Scientist: How does a nanobody grip a hydrophobic patch bordered by charged side chains and exposed backbone? That is the problem at this site on Trichinella glutaredoxin-2.

The target is: MGSAVSRKNMNVVLQEQLAKDPVVIYSKSTCPACIKTRQLLKDEKIPARFYELNQITGGNDIFKAVTSKTGWSTVPQIFICGKFVGGFSELLALQSAGFLSLMVNECYRDDLY

The starting nanobody is: QVQLQESGGGLVQAGGSLRLSCAASGRTFSLKAMAWFRQTPGKEREFVAAIVLQGGFTLYADSVKGRLTISRGNAKNTVSLQMNVLKPDDTAVYYCAANFTSSDEKFKYWGQGTQVTVSS

A model of the two together, with the target as the first chain:
């Protein structure tokens, strides 16, 4: 079991990753739903950051931190503007209903300034 | 499979406030998102606000930003629409909806609607 310090460090890493890119996917490179997620975002021309947890150092620890944050134990886990929106099924539903591009565009708004 | 019931509608003077609530029942474990739409006679339903329940992502129509706020309600499987600085143009039937879908209706489940009337 990871220590409280170890989990705290992974939460900082996660916050930094989610802040860095408007669309972030926690993924495994061989997962069919993750492959479909990548293709959907590519077809929609939406820039996205994929963390391929099976290919990166510390990927298991990152996955535990993501799981703790969302309560989900599967991949993909998809974040828009730093907020969890679900997996592939949820992303597809957002796209099909016409809300995906609107949600992504909210990440670039700075009309508060 | 999921039933939605709106409440909190009524008559209010311009500049006033109202809080709408929508309670979901049935197979609520399947709820992923909830939304509010509104409709005036002779017009198409207009998107007002949505929330993705798990992560809390909120999205608003431009016409209501800063005045209307969608949030989780205090009861399980409930969302609220806080409506501030109300204008006569906000007069409409307000519908609760749940879960995005590919249909022309955009959402899978719909409530019966609650009337909001804003007098000058």
């Amino acid at each position: 079991m990871g220590s409280a310090v170890s989990r705290k460090n992974m939460n900082v890493v996660l916050q930094e990753q989610l802040a860095k890119d408007p669309v972030v996917i926690y993924s495994k490179s061989t997962c069919p739903a993750c492959i479909k997620t990548r293709q959907l975002l590519k077809d929609e021309k939406i820039p996205a950051r994929f963390y391929e947890l099976n290919q990166i150092t510390g990927g298991n620890d990152i996955f535990k931190a993501v799981t703790s944050k969302t309560g989900w134990s599967t991949v993909p886990q998809i974040f828009i503007c730093g907020k969890f929106v679900g997996g592939f099924s949820e992303l597809l539903a957002l796209q099909s209903a016409g809300f995906l591009s609107l949600m992504v565009n909210e990440c670039y708004r700075d009309d508060l300034y | 499979q999921v039933q939605l019931q709106e409440s909190g509608g009524g008559l209010v003077q311009a500049g006033g406030s109202l809080r709408l609530s929508c309670a979901a029942s049935g197979r609520t474990f399947s709820l992923k998102a909830m939304a509010w739409f509104r409709q005036t006679p002779g017009k198409e339903r207009e998107f007002v606000a949505a929330i993705v329940l798990q992560g809390g992502f909120t999205l608003y129509a431009d016409s209501v930003k800063g005045r209307l706020t969608i949030s989780r309600g205090n009861a399980k499987n409930t969302v609220s629409l806080q409506m501030n600085v109300l204008k006569p143009d906000d007069t409409a039937v307000y519908y609760c909806a749940a879960n995005f879908t590919s249909s022309d209706e955009k959402f899978k489940y719909w409530g019966q609607g609650t009337q909001v009337t804003v007098s000058s």

Colleague: Every structure and binding effect we discuss is predicted rather than measured. Numbering runs sequentially along each chain, without an antibody scheme. Initially, the binder's Phe47, Leu59, Phe100 and Phe107 gather around target Phe99, with salt bridges nearby. Each mutant is compared with the template, the best design so far.

Scientist: What does Gly56Tyr do in CDR2?

Colleague: Predicted affinity falls sharply. Glycine only grazes target Lys83, and the mutant cannot be placed reliably. The loop may need glycine's small size or backbone freedom.

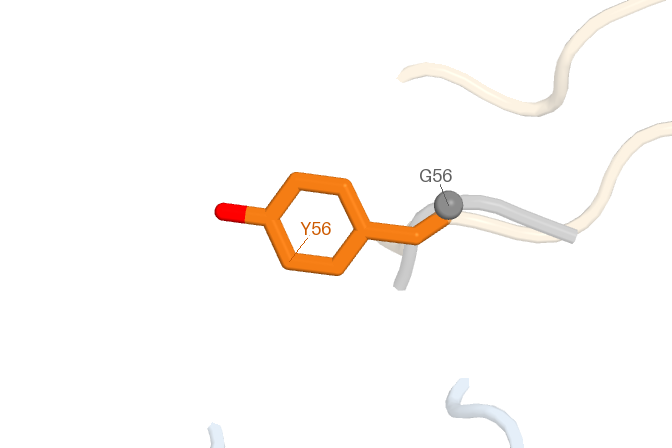
Gly56Tyr is shown with the old residue gray and the new orange; target residues, blue in these close-ups, are too distant to appear here. The close-ups each come from a single predicted structure, whose polar contacts are dashed; the discussion ignores those that don't recur across predictions.

Scientist: And Phe100Tyr, in CDR3?

Colleague: The calculation strongly disfavors it. Phenylalanine lies against target Ala93, Leu94, Ala97 and Phe99, whereas tyrosine yields no dependable pose. Burying a hydroxyl among these nonpolar groups is probably costly.

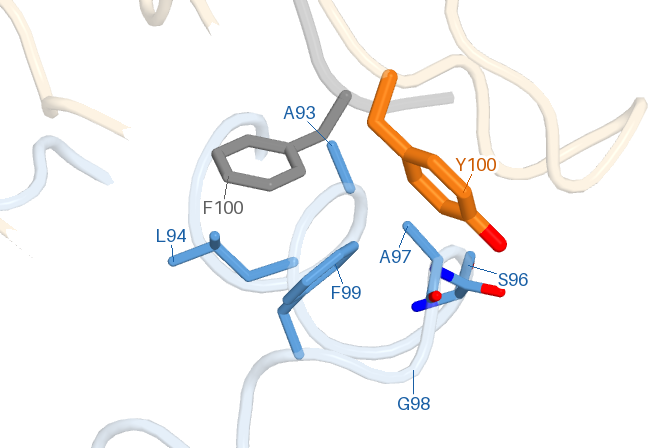
Phe100Tyr is overlaid on the template's pose beside target Ala93, Leu94, Ala97 and Phe99.

Scientist: What about Lys106Met in that loop?

Colleague: Predicted affinity falls steeply. Lysine hydrogen-bonds to the backbone of target Ala97 and touches Phe99. Methionine merely rests against Ala97, so losing those interactions may explain the cost in this template.

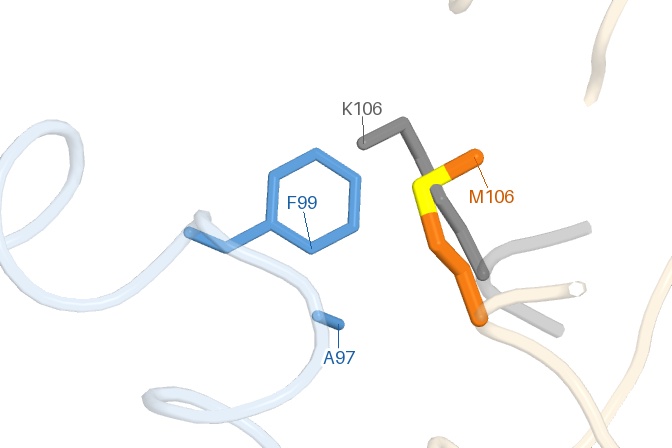
Lys106Met appears with target Ala97 and Phe99.

Scientist: How does Asn99Ile, also in CDR3, fare?

Colleague: Predicted affinity rises, and this becomes the template. Asparagine has no stable partner, while isoleucine reaches target Ala93, Ala97 and Phe99, plausibly burying more nonpolar surface. The pose shifts too: binder Lys32 gains packing against target Glu90 and Ala93, and binder Ala50 against target Phe99. Hydrogen bonds to the backbone of target Thr70 and Phe84 are lost.

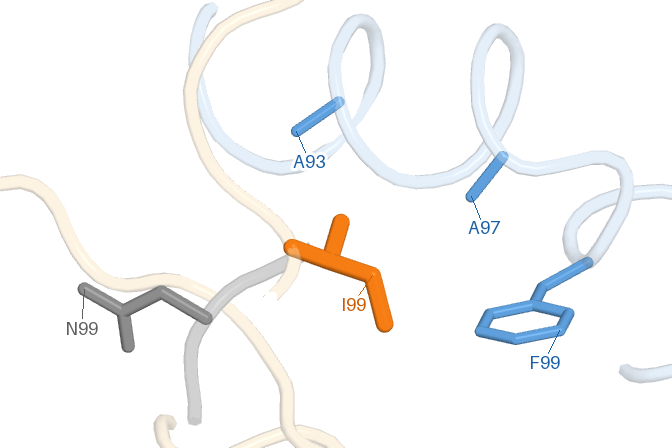
Asn99Ile is shown beside target Ala93, Ala97 and Phe99.

Scientist: What happens with Phe57Leu in CDR2?

Colleague: It is favored by the calculation and carried forward. Leucine keeps the ring's contacts with target Ile80, Lys83, Val85 and Met103, giving up Cys81 and Glu106. Binder Val52 now reaches target Val85, suggesting that the smaller side chain lets the loop settle better.

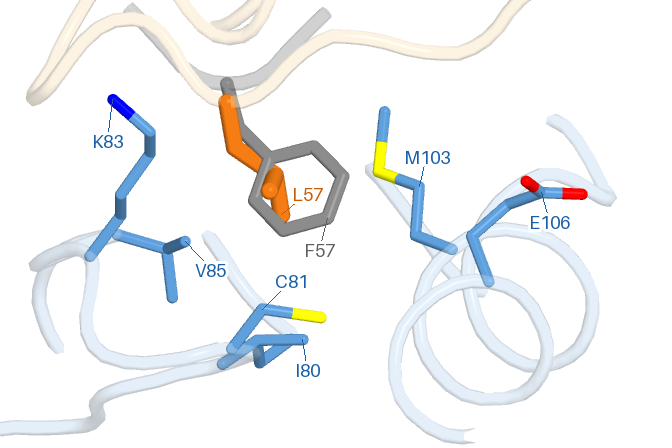
Phe57Leu is drawn among target Ile80, Cys81, Lys83, Val85, Met103 and Glu106.

Scientist: Back in CDR3, what about Ile99Met?

Colleague: Predicted affinity falls a long way. Methionine retains target Ala93 but loses Ala97 and Phe99, and binder Lys32 and Ala35 lose packing too. Hydrophobicity alone seems insufficient; isoleucine's compact, branched shape probably matters.

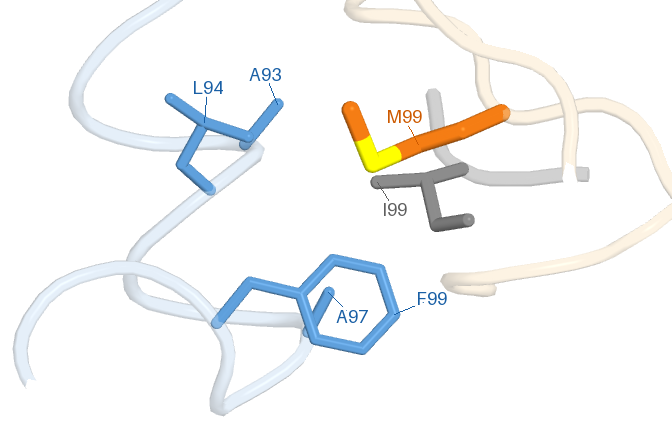
Ile99Met appears beside target Ala93, Leu94, Ala97 and Phe99.

Scientist: And Val52Gly with Leu57Pro, both in CDR2?

Colleague: The calculation heavily disfavors the pair. Template Val52 contacts target Val85, Leu94 and Met103, with binder Leu57 covering adjoining surface, but the mutant has no trustworthy pose. Glycine removes a side chain and proline constrains the backbone; either could be responsible.

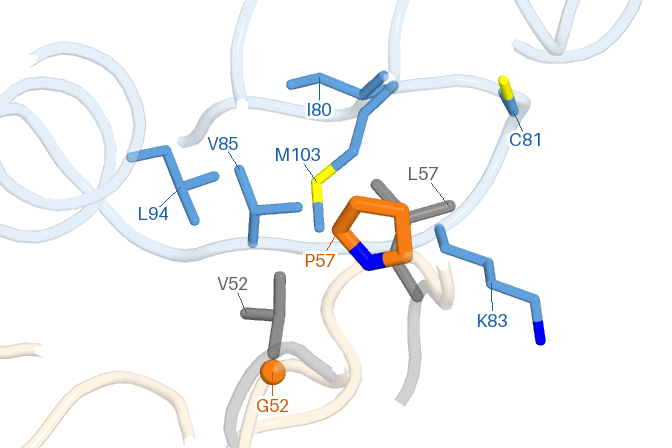
Val52Gly and Leu57Pro are overlaid on the template's pose near target Ile80, Lys83, Val85, Leu94 and Met103.

Scientist: What does the reversion Ile99Asn do?

Colleague: Predicted affinity falls sharply. This position's contacts with target Ala93, Ala97 and Phe99 disappear. Binder Gln54 regains its hydrogen bond to the backbone of target Thr70, apparently too little compensation for the lost packing.

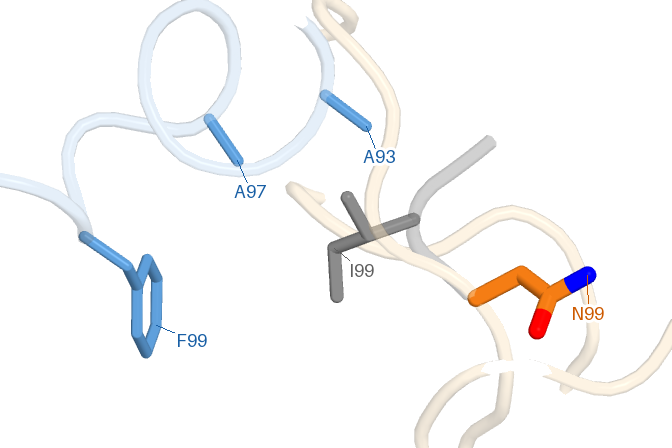
Ile99Asn is shown with target Ala93, Ala97 and Phe99.

Scientist: How about Leu57Ile, exchanging isomers?

Colleague: It is strongly disfavored by the calculation. Both isomers touch target Ile80, Lys83, Val85 and Met103, although binder Val52 loses target Val85. Branching nearer the backbone may disturb the loop, but the contacts hardly explain so large an effect.

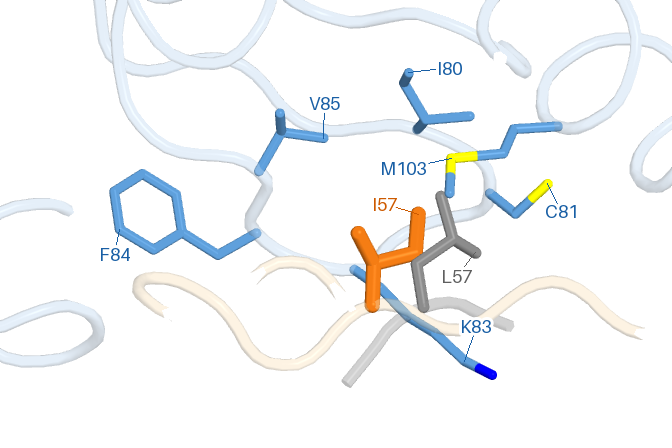
Leu57Ile is drawn among target Ile80, Lys83, Val85 and Met103.

Scientist: What of Ser102Met plus Phe107Tyr in CDR3?

Colleague: Predicted affinity falls. Methionine keeps serine's contact with target Leu92 and adds Ser96, while tyrosine keeps target Ala97 but loses Phe99. The lost aromatic contact may outweigh the gain, though neither mutation is isolated.

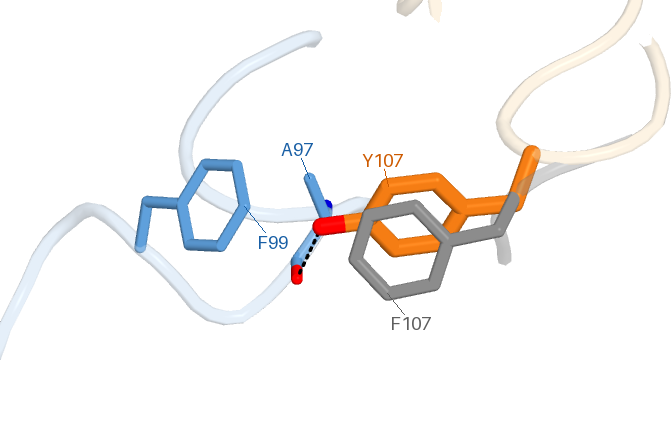
Phe107Tyr appears beside target Ala97 and Phe99.

Scientist: And Gln54Glu in CDR2 with Phe100Val in CDR3?

Colleague: Predicted affinity falls greatly. In this template, glutamine lies against target Trp72, Phe84 and Val85, while the binder's phenylalanine only brushes target Ala93. No reliable complex emerges for the mutant. A negative charge near target Glu90 could hurt, as could removing a ring that might support CDR3.

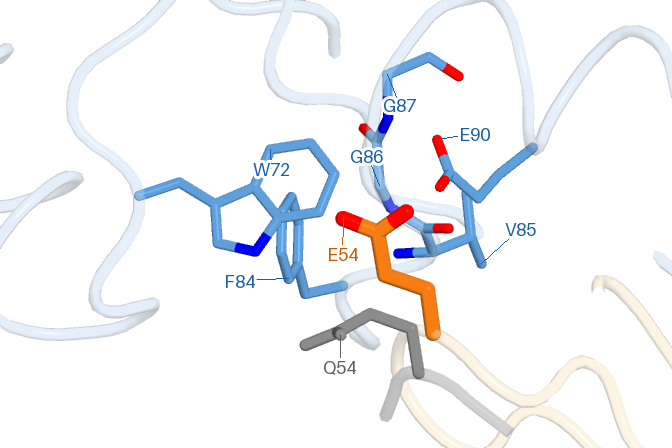
Gln54Glu is overlaid on the template's pose near target Trp72, Phe84, Val85 and Glu90.

Scientist: What does Ser103Asn do in CDR3?

Colleague: Predicted affinity is essentially unchanged, so the template stays. Neither side chain contacts the target consistently, which probably makes this polar exchange harmless.

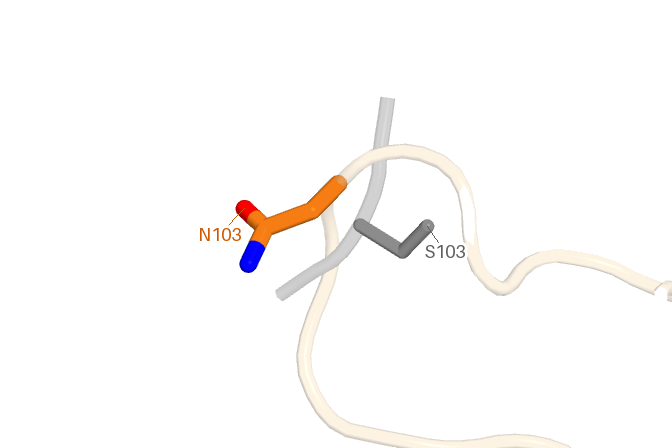
Ser103Asn is shown with no target residue near enough to draw.

Scientist: And Leu59Trp in CDR2?

Colleague: The calculation is indifferent, and leucine stays. Tryptophan keeps target Phe99, Leu102 and Met103 and adds Leu94 and Glu106, while binder Gln54 gains hydrogen bonds. However, binder Lys32, Ala35 and Val52 each lose packing, so the larger ring seems to trade some contacts for others.

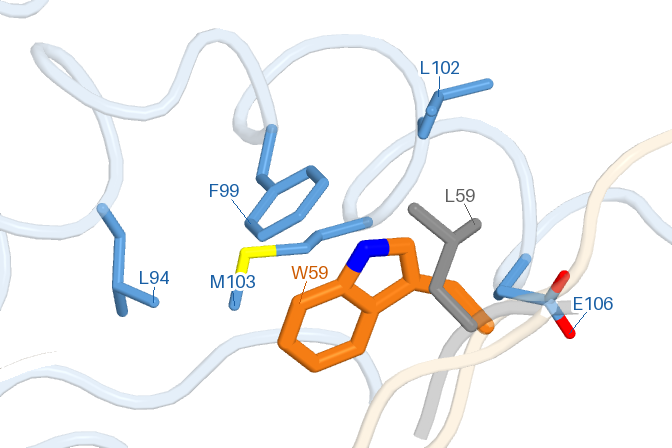
Leu59Trp appears among target Leu94, Phe99, Leu102, Met103 and Glu106.

Scientist: What about Gln54Thr in CDR2 with Lys106Thr in CDR3?

Colleague: Predicted affinity rises, and both enter the template. Binder Thr54 retains target Trp72, Phe84 and Val85 and adds a hydrogen bond to the Val85 backbone, though binder Leu57 loses that residue. Binder Thr106 touches target Ala97, which is all lysine does by this stage. The new bond is a plausible cause, but the mutations' contributions cannot be separated.

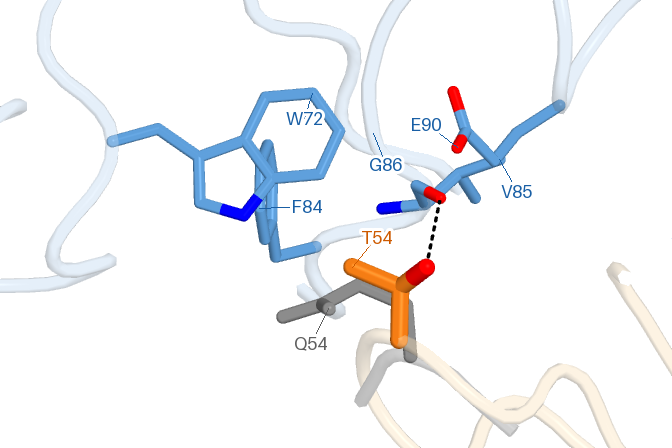
Gln54Thr is drawn with target Trp72, Phe84 and Val85.

Scientist: How do Ala33Gly in CDR1 and Val52Asn in CDR2 fare together?

Colleague: They are heavily disfavored by the calculation, which finds no convincing pose. Alanine only skims target Leu94, whereas valine sits against target Val85, Leu94 and Met103. A polar amide probably suits that surface poorly, and glycine may also loosen CDR1.

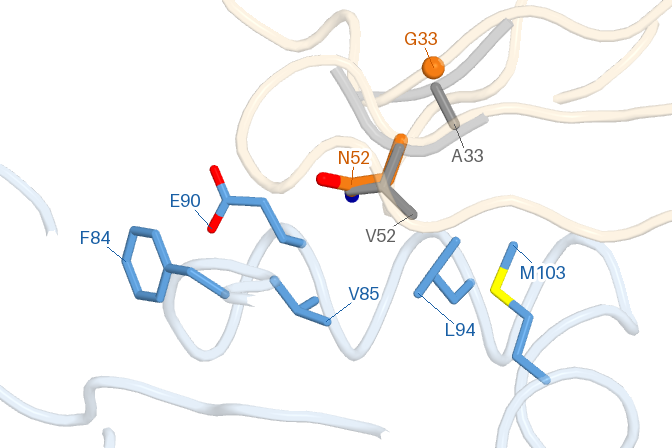
Ala33Gly and Val52Asn are overlaid on the template's pose near target Val85, Leu94 and Met103.

Scientist: And Thr54Leu in CDR2?

Colleague: Predicted affinity holds about level, and threonine stays. Leucine keeps target Trp72 and Phe84 but loses both packing and hydrogen bonding with Val85. That bond therefore looks dispensable, perhaps because leucine's nonpolar bulk compensates.

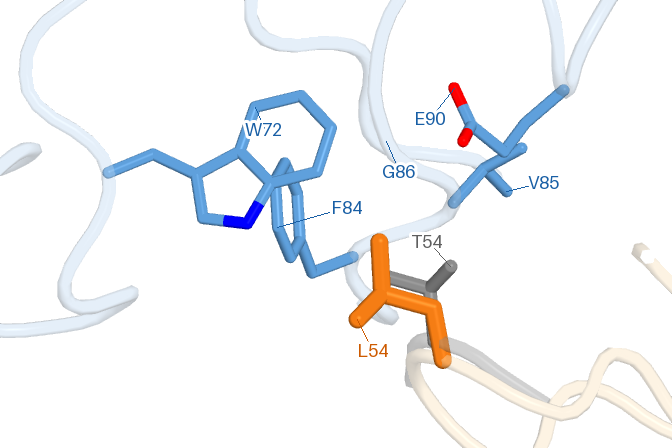
Thr54Leu appears beside target Trp72, Phe84 and Val85.

Scientist: Which design is best overall?

Colleague: The one carrying Gln54Thr, Phe57Leu, Asn99Ile and Lys106Thr. Its predicted affinity is far above the starting design's, and its interface is modelled with confidence.

Its sequence is: QVQLQESGGGLVQAGGSLRLSCAASGRTFSLKAMAWFRQTPGKEREFVAAIVLTGGLTLYADSVKGRLTISRGNAKNTVSLQMNVLKPDDTAVYYCAAIFTSSDETFKYWGQGTQVTVSS

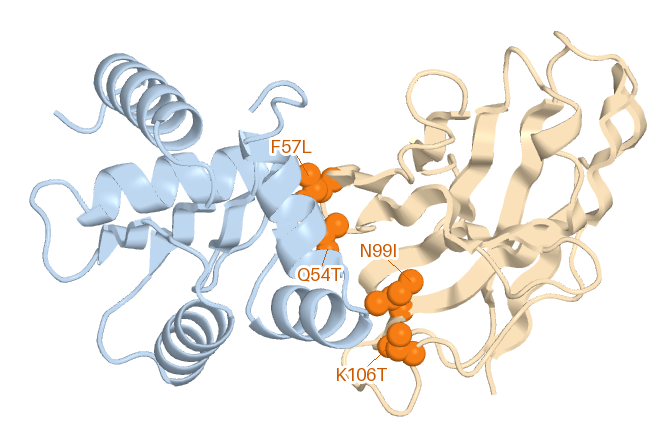
The final complex shows the target in pale blue and the binder in pale orange, with side chains that differ from the start as orange spheres.

Scientist: So what does this target want from a binder?

Colleague: The predictions favor closely fitted nonpolar side chains. Binder Ile99 covers target Ala93, Ala97 and Phe99, with binder Phe47, Leu59 and Phe107 also surrounding that ring. Binder Val52 and Leu57 cover the patch around target Ile80, Val85 and Met103. Binder position 54 accepts threonine or leucine, and 106 accepts threonine, at least alongside Thr54. At the rim, binder Lys32, Asp62 and Lys65 pair with target Glu90, Arg109 and Glu106 respectively, though no mutant tests these bridges.

The predictions argue against tyrosine at binder positions 56 and 100, methionine at 99 and 106, asparagine at 99 and isoleucine at 57. Paired mutations also cast doubt on shrinking binder Val52 or making it polar. Above all, they favor matching the shape of the hydrophobic surface over simply adding bulk.